The target is 2-polyprenyl-3-methyl-5-hydroxy-6-metoxy-1,4-benzoquinol methylase from Mycoplasmatota.

Target sequence: MNSSSSTECPCCLAATEPFVLDRLTFHRCPACGFIMKDPSHHPSPEAEQARYDQHQFAPDDGYDRMMEAFLQDSVLPFLSHGSALDFGCGRTGNLIGRLRDQGFAAAGYDPFYAPDPAALSARYDLVTATEVVEHFRDPKTSWRRLFALVAPGGTLSVTTRFIPADFAGWWYRRDLTHLCFYTERALQSVAGRHGFKVIHTDGCNAITFHRD

Starting nanobody, numbered sequentially along the chain: QVQLVESGGGLVQAGGSLRLACIASGRTSDIKTMAWFRQAPGKEREFVAAIRVGDGKTYYGESVKGRFTISRDNAKNTVYLQMNRLKPEDTAVYFCAAFVVIESTARRVRLKIFWGQGTQVTVSS

Modelled complex:
Amino acid sequence: MNSSSSTECPCCLAATEPFVLDRLTFHRCPACGFIMKDPSHHPSPEAEQARYDQHQFAPDDGYDRMMEAFLQDSVLPFLSHGSALDFGCGRTGNLIGRLRDQGFAAAGYDPFYAPDPAALSARYDLVTATEVVEHFRDPKTSWRRLFALVAPGGTLSVTTRFIPADFAGWWYRRDLTHLCFYTERALQSVAGRHGFKVIHTDGCNAITFHRD
Amino acid sequence: QVQLVESGGGLVQAGGSLRLACIASGRTSDIKTMAWFRQAPGKEREFVAAIRVGDGKTYYGESVKGRFTISRDNAKNTVYLQMNRLKPEDTAVYFCAAFVVIESTARRVRLKIFWGQGTQVTVSS
Repeated sequence: MNSSSSTECPCCLAATEPFVLDRLTFHRCPACGFIMKDPSHHPSPEAEQARYDQHQFAPDDGYDRMMEAFLQDSVLPFLSHGSALDFGCGRTGNLIGRLRDQGFAAAGYDPFYAPDPAALSARYDLVTATEVVEHFRDPKTSWRRLFALVAPGGTLSVTTRFIPADFAGWWYRRDLTHLCFYTERALQSVAGRHGFKVIHTDGCNAITFHRD
Repeated sequence: QVQLVESGGGLVQAGGSLRLACIASGRTSDIKTMAWFRQAPGKEREFVAAIRVGDGKTYYGESVKGRFTISRDNAKNTVYLQMNRLKPEDTAVYFCAAFVVIESTARRVRLKIFWGQGTQVTVSS
């Protein structure tokens, strides 16, 4: 049942070390600081979708402000048009609409709400993934897929809360659907393995990568 | 091609100030953003500040907000980084970067980053 001693960090490939917190097993990378839940704690696909459906019915002005700030601070300094994919776009496609308003030829993909695999067959000048990467069940494969969607000269812009000094007290780790937790160093490591470089981060939530 | 030349680095006491400059030359008309990055010994290259050429909007890394100011002289293709209240943690090689659109069509935008050679900033305690 315990696979922690053989588990490899998906970000930097170093061996991880197990620890227990609140009766859950986690795996921490001592090299880059990445943390993931043991796969035995992953929710069923049905439970995961039920959690997401809860959020889709609640209006949230804070979400709108966060998405506008993300667009202004993490995307538009570098790229103002071209093809775009919002990976994990949700039911409403809010960010897709914002990208189109800015002049992007934007599409969306979401495994629950917009599952057309044709979107994953193309490459895009911009890929966005907001509040997505913490949900990866197989982060090594999922990061490879995400980076592969970016065309030469393109960018990937991501939001996810970075691990704070006090992981144990951190509210973000307590969401049932949050399975992967990142430091800035972990994100730099996974990007470097795929030929991407970090070109922007706010140091706590947003990060943008670029490839040649 | 875009060439970037940094200047203004040096040794300064904690609490002091320095002003870095970066002059862009060559095919500068396609520059979208000018930026400063830094790399401290044993650390990864870190975003410091950026200025968007079109509207002059500025962006800062969290560790430098309120202390550093990026500005641009449009007429001279020069970007500046005013660094105030310097700390030993600001010690690094500072690199200028230009984010340039090298291909643009209705369906495609290709971005390339050009880098300067860097200028050393050392803040002693």

Every structure and outcome here comes from computation, not measurement.

What happens when the nanobody's arginine 108, in CDR3, changes to valine? Arg108 forms a salt bridge with target Asp125 and a hydrogen bond to the target's Pro152 backbone.

Result: The change is predicted to weaken binding greatly, and no reliable complex emerges. Valine can make neither side-chain bond, which probably explains the loss. The starting design remains the parent sequence.

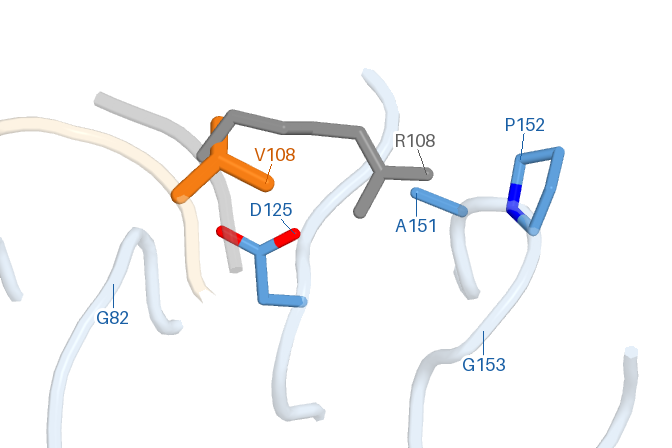
Arginine 108 (old side chain, gray) to valine (new, orange), with target residues including Asp125 and Pro152 in blue. Dashes in these pictures mark polar contacts in a single prediction; the discussion ignores those that don't recur across predictions.

Can CDR2 take tyrosine 59 to glutamate? The tyrosine rests against target Asp73 and Pro77 and hydrogen-bonds to the Gln72 backbone.

Result: This is computed to be very unfavorable and is dropped. The binder's position becomes uncertain, plausibly because a negative charge replaces the ring beside acidic Asp73.

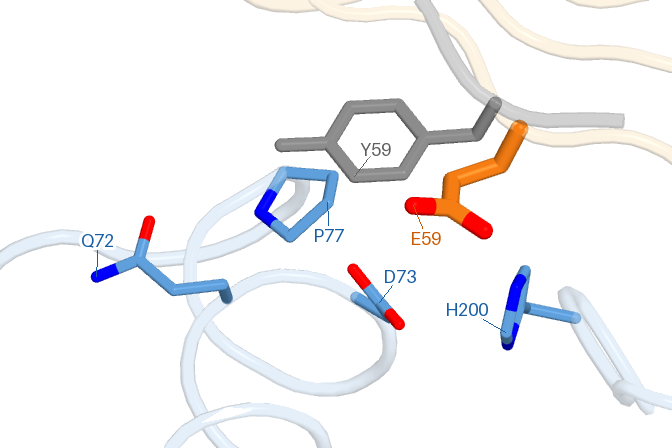
Tyrosine 59 to glutamate, with target Gln72, Asp73 and Pro77.

How does leucine 111 to tyrosine fare in CDR3? The leucine leans on target Phe78, while its backbone hydrogen-bonds to target Gly153 and His210.

Result: The modelled interaction gets much weaker, with no dependable pose, so leucine stays. A bulky ring may not fit where the backbone must approach so closely.

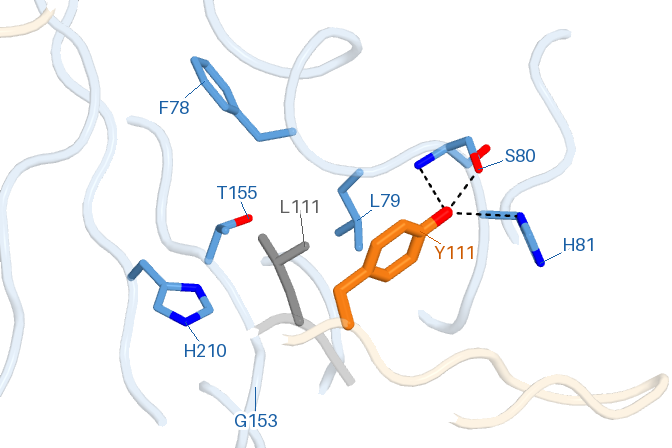
Leucine 111 to tyrosine, with target Phe78, Gly153 and His210.

What about lysine 32 to asparagine, in CDR1? The lysine only grazes target Pro77 and Ser80.

Result: The variant is superior by the score and becomes the parent sequence. Asn32 brushes target Phe78, and binder Tyr59 gains contact with target Leu76. Meanwhile binder Arg52 and Lys57 lose hydrogen bonds to target Leu76 and Gln72, respectively. These mixed shifts do not clearly explain the gain.

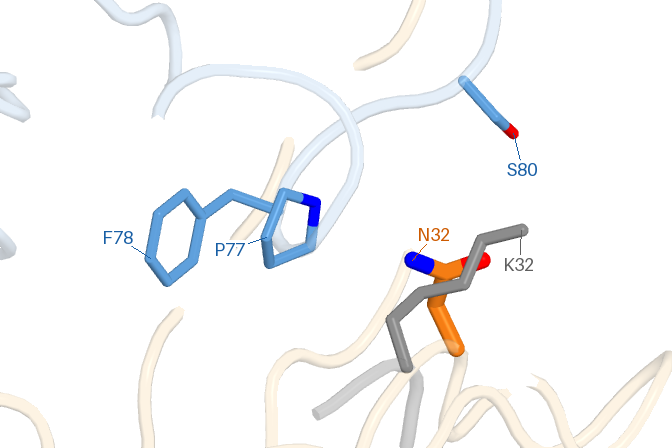
Lysine 32 to asparagine, with target Pro77, Phe78 and Ser80.

What does leucine 111 to glutamate do? The leucine now lies against target Leu79, with the same backbone bonds as before.

Result: It is expected to hurt badly and is discarded. No trustworthy arrangement is found, likely because a charge is costly against this greasy patch.

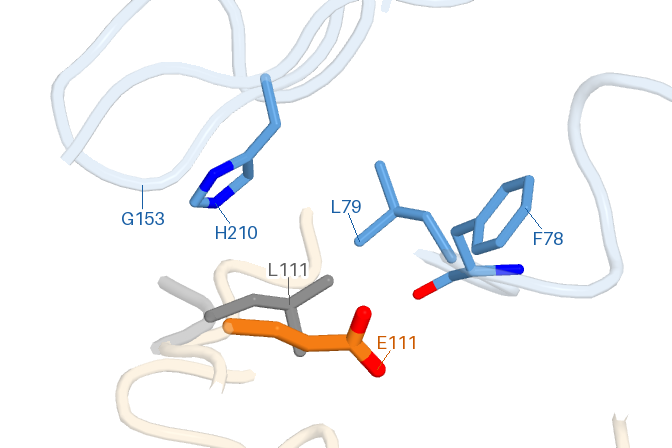
Leucine 111 to glutamate, overlaid on the parent's pose, with target Phe78 and Leu79.

How about arginine 108 to alanine? The arginine still holds target Asp125 and the Pro152 backbone.

Result: Predicted binding weakens sharply and the pose is unresolved, so arginine stays. Two small nonpolar replacements now behave alike, suggesting that arginine's reach and charge matter.

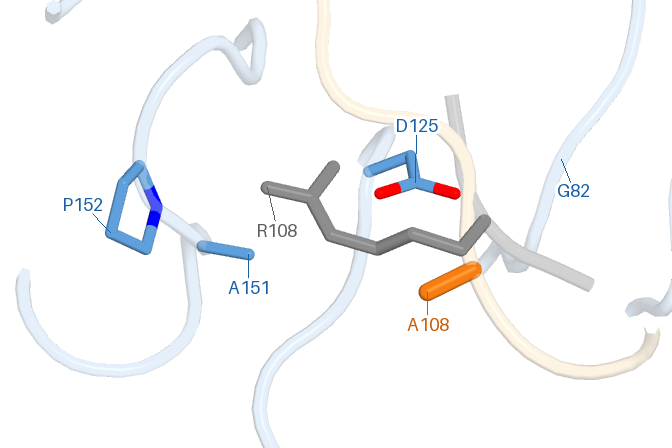
Arginine 108 to alanine, with target Asp125 and Pro152.

Does valine 101 to alanine matter? This CDR3 residue makes no lasting contact with the target.

Result: The modelled interaction gets stronger, and Ala101 joins Asn32 in the parent sequence. Alanine makes no lasting contact either, so the interface offers no explanation.

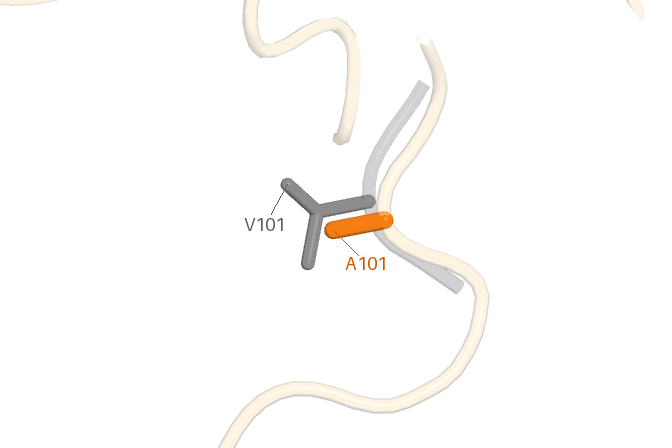
Valine 101 to alanine, with no target residue near enough to draw.

What follows from phenylalanine 99 to proline, in CDR3? The ring sits against target Phe78 and Ile199.

Result: The variant is far inferior by the score, cannot be placed reliably, and is set aside. In this sequence, the loop may not accommodate losing the ring while gaining proline's rigid backbone.

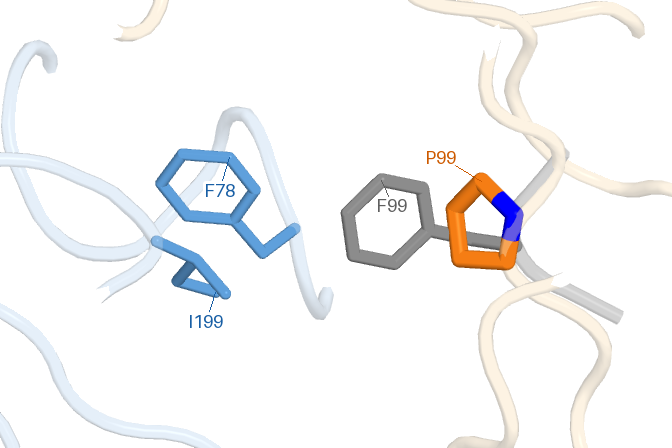
Phenylalanine 99 to proline, overlaid on the parent's pose, with target Phe78 and Ile199.

And serine 104 to lysine, also in CDR3? The serine hydrogen-bonds to target His81.

Result: A large weakening of binding is predicted, so serine stays. Lys104 touches His81 without the hydrogen bond, and binder Arg52 loses its bond to target Ser80. Those losses may account for the drop in this pose.

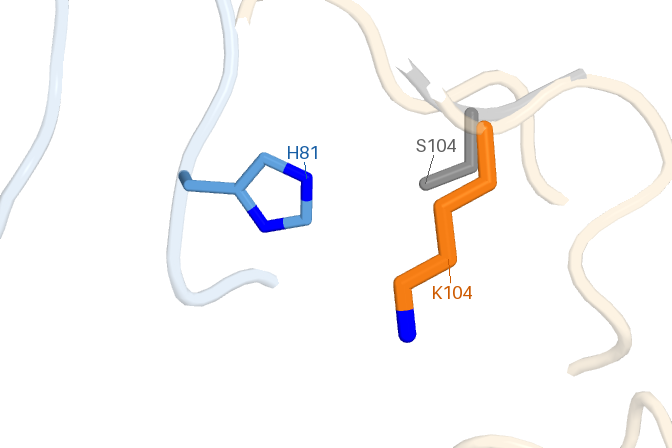
Serine 104 to lysine, with target His81.

What is the effect of valine 53 to tryptophan? This CDR2 valine has no persistent target contact.

Result: The modelled interaction is about the same, and the parent sequence is kept. Tryptophan also stays clear of the target, which probably explains why its bulk is tolerated.

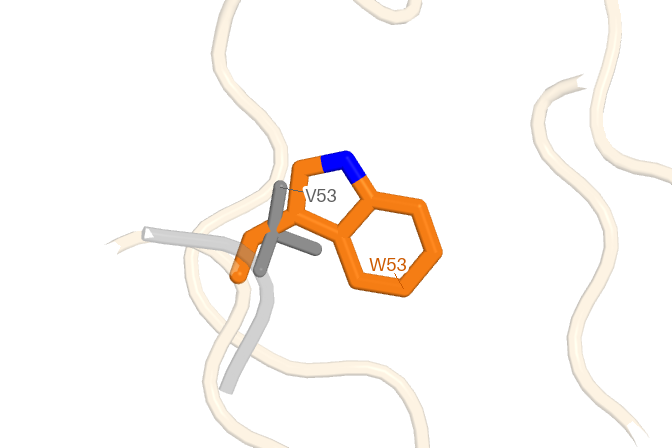
Valine 53 to tryptophan, with no target residue near enough to draw.

How does tyrosine 59 to aspartate turn out? The ring currently rests on target Leu76 and Pro77.

Result: The change is computed to be strongly unfavorable and is rejected, with no credible pose. Like glutamate, aspartate probably suits neither these nonpolar residues nor nearby target Asp73.

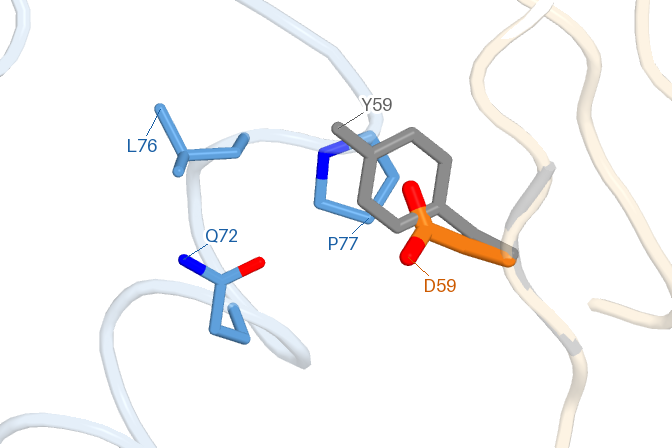
Tyrosine 59 to aspartate, overlaid on the parent's pose, with target Leu76 and Pro77.

What if alanine 50 to glutamate, serine 104 to tryptophan and leucine 111 to isoleucine come together? Ala50, in CDR2, skims target Pro77, and Ser104 bonds to target His81. Leu111 keeps its Leu79 contact and backbone bonds.

Result: The set is expected to hurt severely and is not kept. The complex is too uncertain to interpret, and no single change can be blamed.

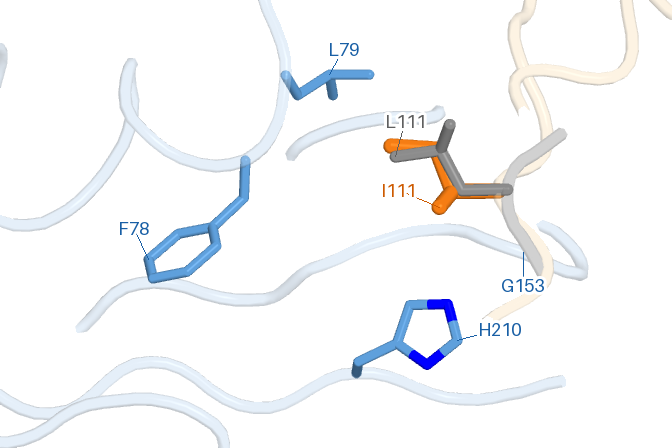
Leucine 111 to isoleucine, overlaid on the parent's pose, with target Phe78, Leu79 and His210.

What comes of combining glycine 54 to lysine, phenylalanine 99 to proline and serine 104 to lysine? Gly54, in CDR2, has no stable contact. Phe99 meets target Phe78 and Ile199, and Ser104 bonds to target His81.

Result: The combination is predicted to strengthen binding and becomes the parent sequence, although two of its changes were very unfavorable alone. The binder shifts: Pro99 touches Phe78, Lys104 hydrogen-bonds to the target's Pro152 backbone, and Lys54 makes no steady contact.

Binder Asn32 now presses on target Pro77, and framework Phe47 trades target Phe78 for Ile199 and Thr201. The binder's Glu44 and Arg52 let go of target Gln188 and Ser80, respectively. The new pose may be what accommodates these changes, but this trial cannot divide the credit.

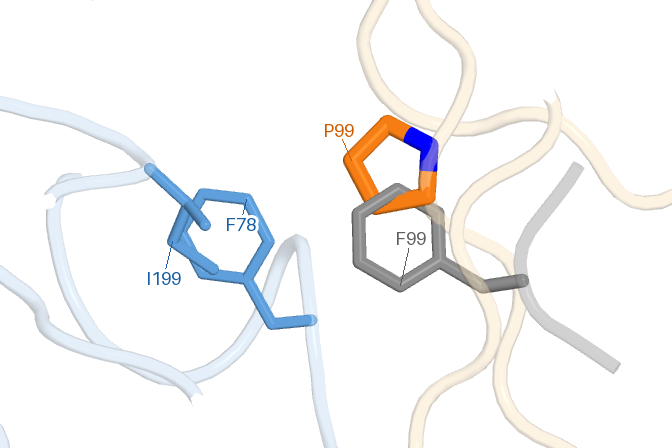
Phenylalanine 99 to proline, with target Phe78 and Ile199.

What happens on reversing one of them, proline 99 to phenylalanine? The proline contacts target Phe78.

Result: The modelled interaction gets far weaker, so proline stays. Phe99 also touches Phe78, but the pose moves, undoing the contacts Asn32 and Phe47 had just gained. Binder Thr33, Glu44 and Lys57 regain contacts with target Pro77, Gln188 and Gln72, respectively, evidently without compensating. Proline seems to support the shifted pose when Lys54 and Lys104 are present.

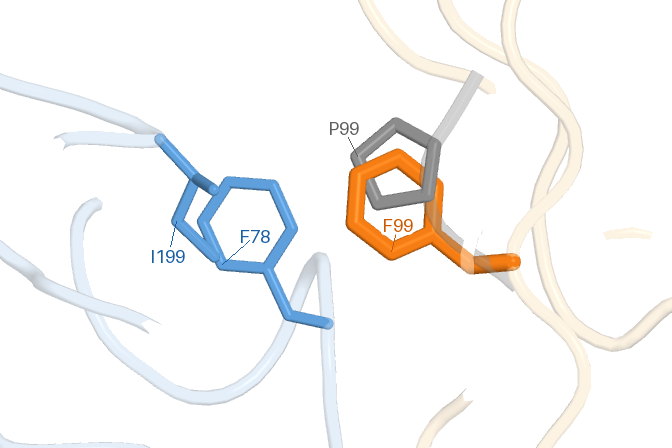
Proline 99 to phenylalanine, with target Phe78 and Ile199.

How do threonine 33 to lysine, arginine 52 to glycine and arginine 108 to tyrosine fare together? Thr33, in CDR1, lightly touches target Pro77. Arg52 pairs with target Asp73 and bonds to the Gln72 backbone, while Arg108 pairs with target Asp125 and bonds to Ser83.

Result: The trio is computed to be highly unfavorable and is dropped, with no convincing pose. Removing two salt bridges is a plausible cause, though the changes are not separated.

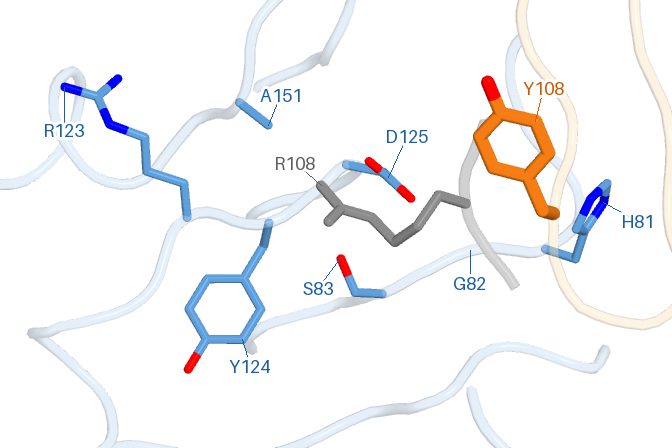
Arginine 108 to tyrosine, overlaid on the parent's pose, with target Ser83 and Asp125.

The best design carries Asn32, Lys54, Pro99, Ala101 and Lys104. Its interface is confidently modelled, and it is predicted to bind far more strongly than the start.

Final sequence: QVQLVESGGGLVQAGGSLRLACIASGRTSDINTMAWFRQAPGKEREFVAAIRVKDGKTYYGESVKGRFTISRDNAKNTVYLQMNRLKPEDTAVYFCAAPVAIEKTARRVRLKIFWGQGTQVTVSS

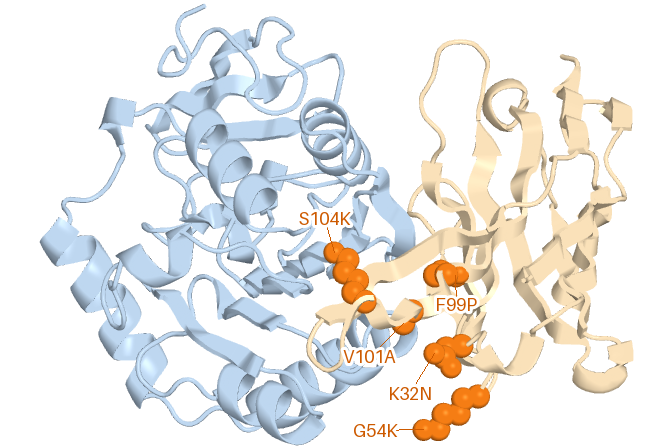
The final complex, with the target pale blue, the binder pale orange and the changed side chains as orange spheres.

The predictions favor positive side chains facing the target's aspartates: Arg108 at Asp125, and Arg52 and Lys57 at Asp73. They favor an aromatic Tyr59 beside target Asp73 and His200, and Leu111 against target Phe78, Leu79 and His210, with its backbone bonds intact. Binder Phe37, Phe47 and Ile113 cover target Ile199, and Val109 covers target Leu79, though none of these four was varied.

Pro99 is favored alongside Lys54 and Lys104, whereas Pro99 or Lys104 introduced alone is disfavored. The predictions also argue against acidic residues at binder position 59, small nonpolar ones at 108, and a bulky ring or negative charge at 111.